# Questions and answers on a designed binder for ChpT

## The two sequences

Q: Which proteins are involved?

A: The target is a histidine phosphotransferase ChpT C-terminal domain-containing protein from Rhodospirillales; the sequence shown may be one domain of it. Proteins of this kind pass phosphoryl groups between signalling partners. The binder is a minibinder of 64 residues.

Target sequence: MGSDHQNNTDTLMLAELLCARVCHDLAGPVGATAAGAELFQDLGGGDPETLAMVSTSAAGAAARLRLLRAALGPAASMPQGLSALRTMTEAHLNSLASTAAPTIACRWTDCPDQIDGPRARLLLNLMLLGRDALPRGGALDFALTDGWPTVIAHGEPAALTDDVRAALLTDTAPTGPKTAQATLTRMLAAEMGGRISVSVTARGLRLAAEACALGMI

Starting binder sequence: FQEFSPNQDIAWVLFLMEVSAAAKGDKEAQKKAAELFQKTLSKMSKKEREEVLQFNKEFLKQFR

## The site on the target

Q: What does the binder meet there?

A: It meets mostly helical surface. One greasy stretch includes the target's L14, A15, L18, C19 and V22, and another includes L65 and L72. A third group, A70, A84, L85, M88 and L124, receives the binder's F1. Charge is mixed in: the target offers E16 as an acid and R66, R69 and R121 as bases.

The starting binder uses its N-terminal loop, helix 1 and helix 3. E3 and D9 form salt bridges with the target's R66 and R69, while F55, F59 and F63 bring aromatic rings from helix 3.

Q: How is a mutant judged?

A: Every structure and every effect on binding described here is a computer prediction, not a laboratory measurement. Whether any of these designs really binds is unknown. Each mutant is compared with the working design, meaning the best one so far.

## Along helix 1

Q: What happens with L16A, which shortens a greasy side chain in the middle of helix 1?

A: The mutation is expected to enhance affinity, and A16 becomes part of the working design. Both L16 and A16 touch the target's C19 and V22, so the contact survives the loss of bulk. Nearby, W12 gains the target's V22 and V19 gains E16, while F63 on helix 3 gains L184. A likely reason is that the smaller side chain lets its neighbours settle closer.

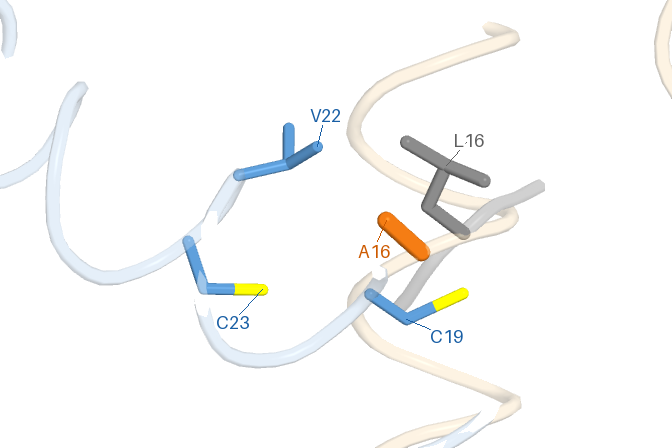
Close-up of L16A, with the old side chain in gray, the new one in orange and the target's C19, V22 and C23 in blue. Each close-up shows one of several predicted models, with close polar atoms joined by dashes; a bond that most other predictions lack is treated as absent in the text.

Q: What does A22R do, putting a long, positive side chain further along helix 1?

A: The modelled interaction stays about as strong as before, so the working design keeps A22. That alanine has no steady contact with the target, whereas R22 forms a salt bridge with the target's E16. The charges are well matched, yet the new bridge brings no predicted gain. Perhaps the cost of pulling both charges away from water cancels the benefit.

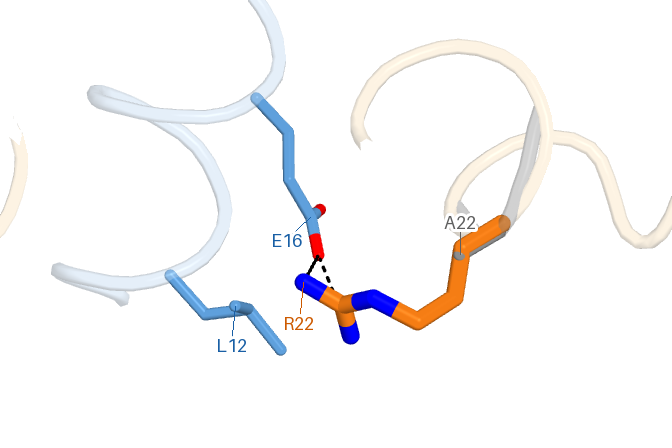
Close-up of A22R, with the target's L12 and E16.

Q: What if D9, near the start of helix 1, loses its charge through D9Q?

A: The modelled interaction gets much weaker, and D9 stays. In the working design D9 lies against the target's L65 and forms a salt bridge with its R69. With Q9, the prediction no longer places the binder reliably, so there are no new contacts to read. Glutamine is polar but neutral and cannot replace the salt bridge, which probably accounts for much of the loss.

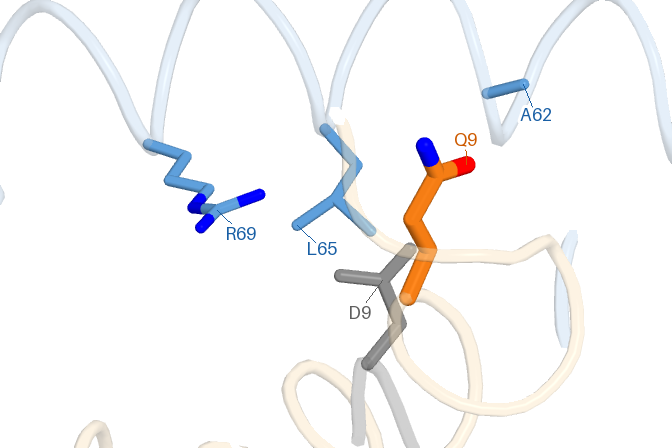
Close-up of D9Q, with the target's A62, L65 and R69.

Q: How does the double mutant A22R and A23N fare, with two neighbouring alanines replaced on helix 1?

A: It is expected to reduce affinity, and neither mutation is kept. R22 again forms a salt bridge with the target's E16. A23 already rests against E16, and N23 keeps that contact and adds a hydrogen bond. S20 also gains the target's A20, while F1 loses A84. Since A22R alone changes little, suspicion falls on A23N, though it is not tested by itself. The added bonds do not explain the loss.

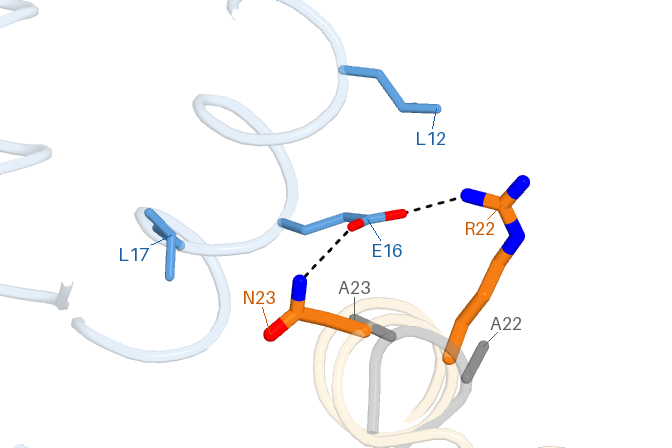
Close-up of A22R and A23N, with the target's L12, E16 and L17.

Q: Can larger rings help at two other helix 1 positions, through M17F and V19Y together?

A: This mutant, too, has a weaker modelled interaction, so M17 and V19 remain. F17 meets the target's C23 just as M17 does. Y19 keeps V19's contacts with E16 and C19 and adds A15. On paper nothing is lost, so the contacts do not explain the result. The extra bulk may fit poorly, but the pair cannot show which mutation is responsible.

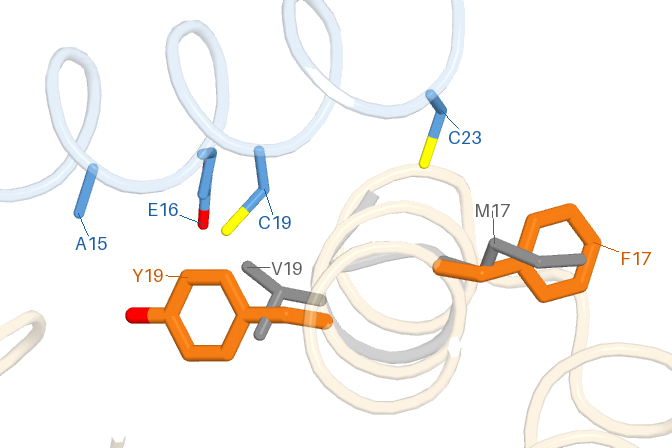
Close-up of M17F and V19Y, with the target's A15, E16, C19 and C23.

## Helix 3 and the end of the chain

Q: What follows from F59L on helix 3 combined with R64W, at the last residue of the chain?

A: The pair is expected to reduce affinity sharply, and the working design is unchanged. F59 lies against the target's C19 and L72, while R64 only brushes N8 and T11. The mutant has no dependable predicted placement, so its contacts cannot be compared. Leucine is greasy but smaller than phenylalanine and has no ring, which could matter at position 59. Still, this trial cannot separate that change from R64W.

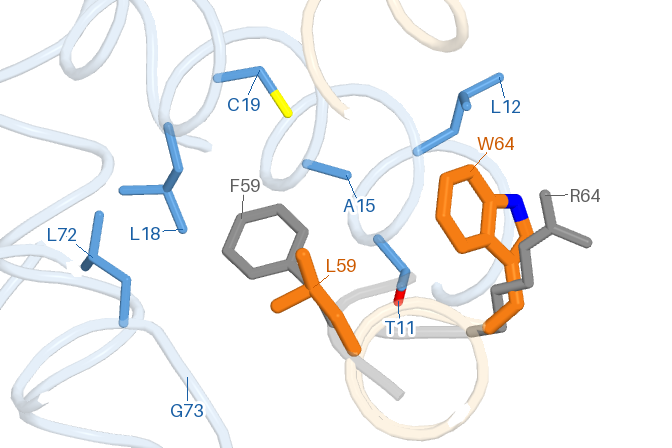
Close-up of F59L and R64W, with the target's T11, L12, A15, L18, C19, L72 and G73.

Q: And F59H alone, which keeps an aromatic ring but makes it polar?

A: Here the modelled interaction becomes much weaker, and F59 stays. Once more the binder cannot be placed with confidence, so the contacts of F59 with the target's C19 and L72 have no reliable counterpart in the mutant. This time a single mutation is responsible. Histidine is smaller and more polar than phenylalanine, and probably a poorer partner for a greasy surface.

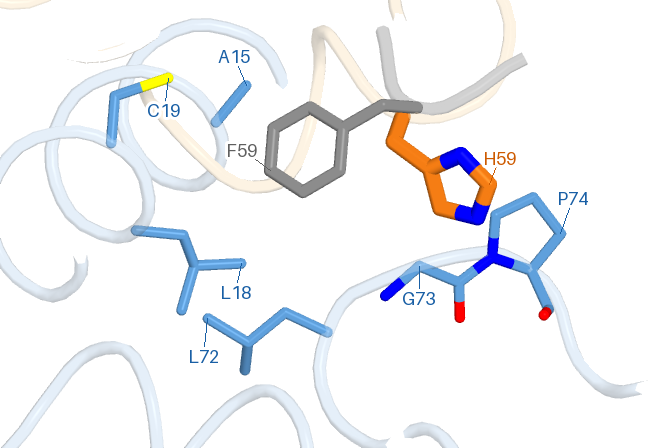
Close-up of F59H laid onto the earlier design's pose, with the target's A15, L18, C19, L72, G73 and P74.

## Helix 1 and the N-terminal loop

Q: What happens when W12F, on the first turns of helix 1, is joined by A22R?

A: The double mutant is expected to enhance affinity, and F12 and R22 both enter the working design. W12 touches the target's V22, L65, L68 and R69; F12 keeps all of these except L68. F59 gains the target's L18. R22 has no steady contact in this model, and A22R alone made little difference earlier. W12F is therefore the likelier source of the gain, although it is never isolated. A smaller ring that stays greasy may simply fit better here.

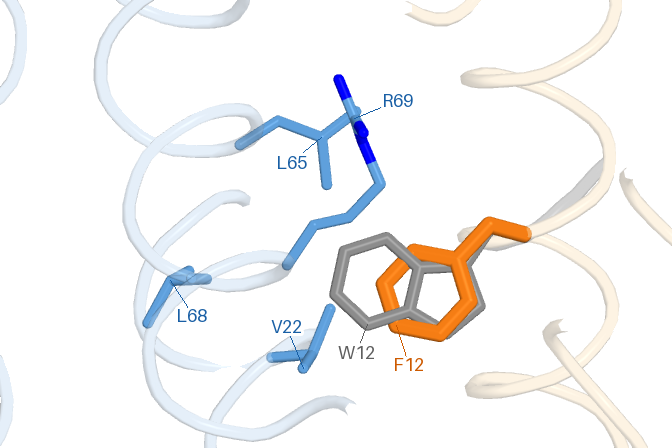
Close-up of W12F, with the target's V22, L65, L68 and R69.

Q: What does A23D do, placing a negative charge on helix 1?

A: The modelled interaction gets weaker, so A23 stays. D23 still touches the target's E16, but now two negative charges sit close together. Elsewhere, F15 gains the target's C19 and F63 gains M187, while F1 loses A84, Q62 loses P74 and F63 loses A15. Repulsion between like charges probably contributes. It cannot be the whole story at this position, because the mutant carrying neutral N23 also did worse.

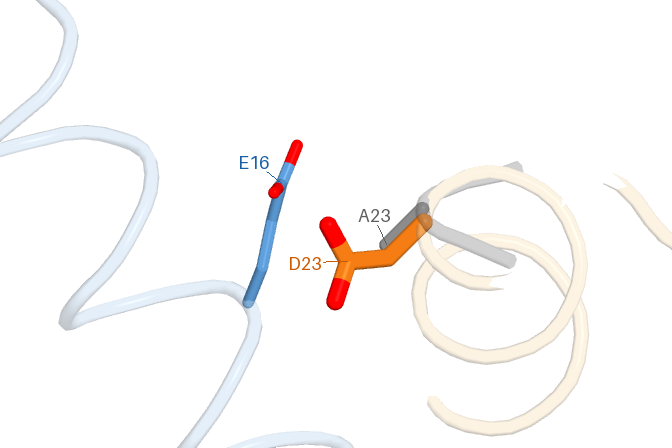
Close-up of A23D, with the target's E16.

Q: Does E3D matter, given that it shortens an acid in the N-terminal loop without removing its charge?

A: Predicted affinity is essentially unchanged, and E3 is retained. Both E3 and D3 form a salt bridge with the target's R66. F63 picks up the target's M187 and Q62 drops P74, with no clear net effect. The preserved negative charge is the simplest explanation for the tie.

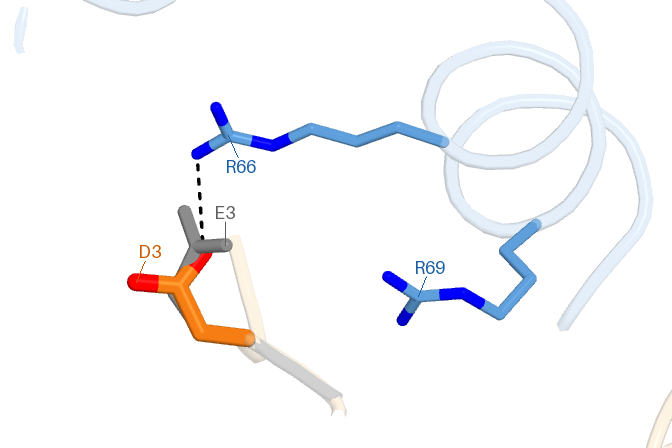
Close-up of E3D, with the target's R66 and R69.

Q: What of K24R, which swaps one positive side chain for another on helix 1?

A: The modelled interaction is no stronger or weaker to any meaningful degree, and K24 stays. Neither K24 nor R24 has a steady contact with the target. With the charge also unchanged, little difference would be expected.

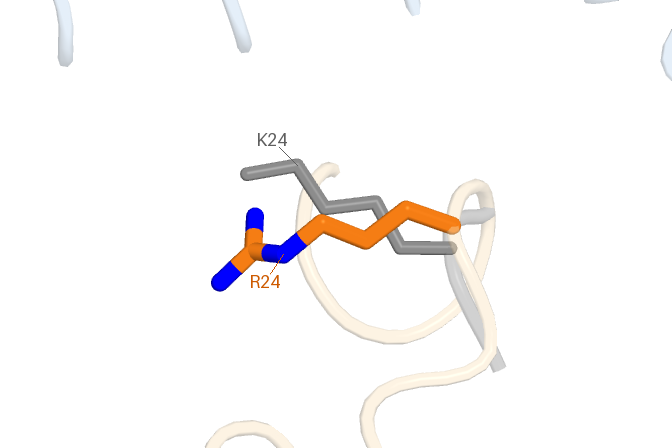
Close-up of K24R, where no target residue is close enough to be drawn.

Q: What if the small residue in the middle of helix 1 becomes large and charged, through A16R?

A: The mutation is expected to reduce affinity severely, and A16 stays. A16 rests against the target's C19 and V22, but the prediction gives R16 no trustworthy placement. A long, charged side chain is probably too big and too polar for this greasy spot. That agrees with the earlier gain when leucine was trimmed to alanine.

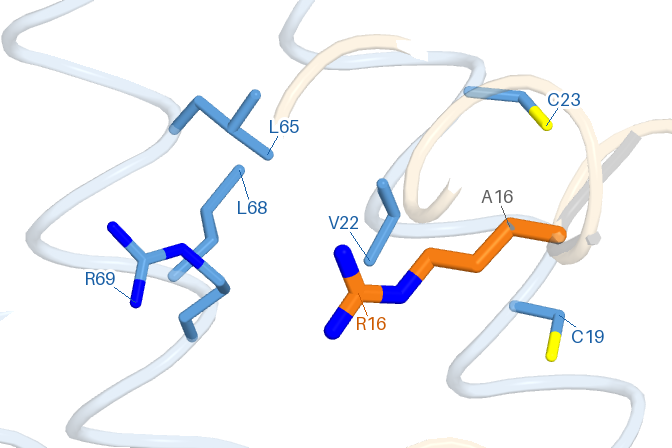
Close-up of A16R laid onto the earlier design's pose, with the target's C19, V22, C23, L65, L68 and R69.

Q: Does D9E, which lengthens the acid near the start of helix 1, change anything?

A: The two versions come out about level in predicted affinity, and D9 remains. E9 keeps both the contact with the target's L65 and the salt bridge with R69. F1 loses its contact with A84, without visible consequence. Set beside D9Q, this suggests that the negative charge matters more here than the side chain's exact length.

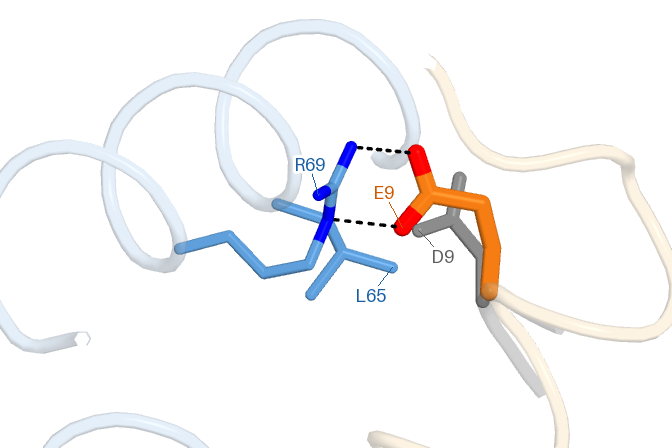
Close-up of D9E, with the target's L65 and R69.

## The outer positions

Q: What does R64N do at the end of the chain?

A: Its predicted affinity matches that of the working design, which keeps R64. R64 has only a marginal contact with the target's T11, and N64 has no steady one. Removing a positive charge that does so little plausibly costs little.

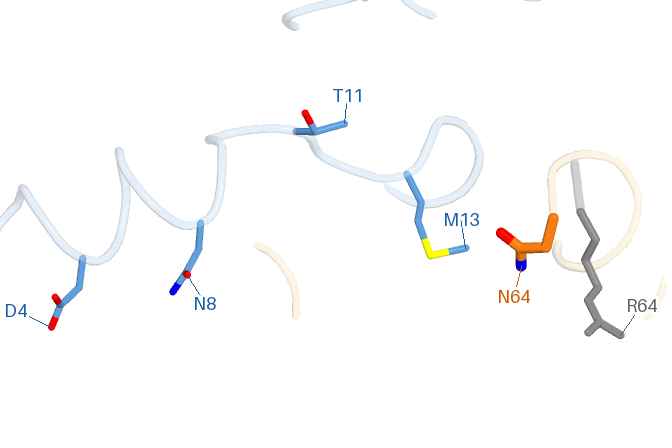
Close-up of R64N, with the target's D4, N8, T11 and M13.

Q: And K24R together with Q54K, on helices 1 and 3?

A: No real change in the modelled interaction is seen, and neither mutation is adopted. None of the old or new side chains at these two positions holds a steady contact with the target. R22 regains its salt bridge with the target's E16, yet the prediction does not improve, much as when A22R was tried alone.

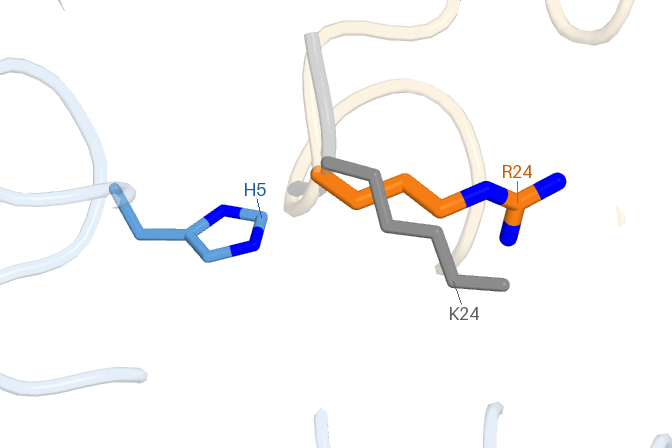
Close-up of K24R, with the target's H5.

## The final design

Q: Which design is the overall best?

A: It is the one carrying L16A, W12F and A22R. Its modelled interaction is much stronger than that of the starting binder, and its predicted interface is confident.

Final binder sequence: FQEFSPNQDIAFVLFAMEVSARAKGDKEAQKKAAELFQKTLSKMSKKEREEVLQFNKEFLKQFR

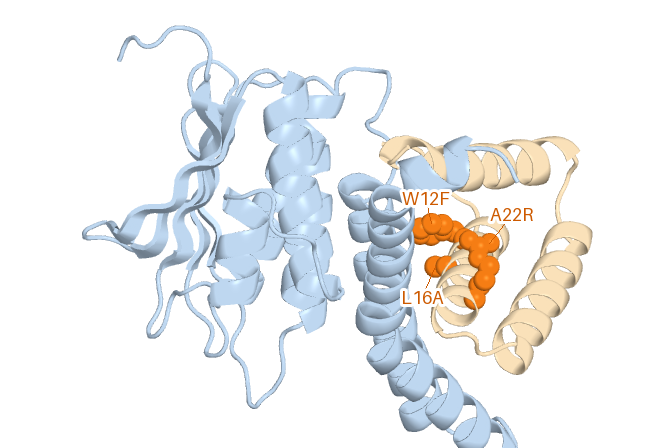
The whole final complex, with the target in pale blue, the binder in pale orange and the side chains that differ from the start as orange spheres.

## What this target wants from a binder

Q: Which positions carry the interface, and what should each one hold?

A: The predictions favor a greasy core with acids placed to meet the target's arginines. Position 59 appears to need phenylalanine, which reaches the target's L18, C19, L72 and G73 in the final model. Histidine fails there by itself, and leucine fails in a pair that leaves its own share uncertain. Position 16 favors a small, greasy residue: alanine is predicted to beat leucine, and arginine does very badly. At position 12, phenylalanine looks preferable to tryptophan, with the caution that it was only tried alongside A22R.

Position 9 should carry a negative charge for the target's R69, and aspartate and glutamate serve about equally well. Position 3 also accepts either acid opposite R66. F1, F55 and F63 make broad greasy contacts in the final model, but no mutation tests them.

Q: What is best avoided?

A: The predictions advise against a neutral side chain at position 9 and a bulky charged one at position 16. Alanine is the safest choice at position 23: aspartate weakens the modelled interaction beside the target's E16, and asparagine is suspect. Enlarging positions 17 and 19 together also does harm, for reasons the contacts leave open. Positions 22, 24 and 64 tolerate the single changes tried, so they offer little leverage. The broader lesson is that an added contact, even a salt bridge, does not guarantee a better predicted binder.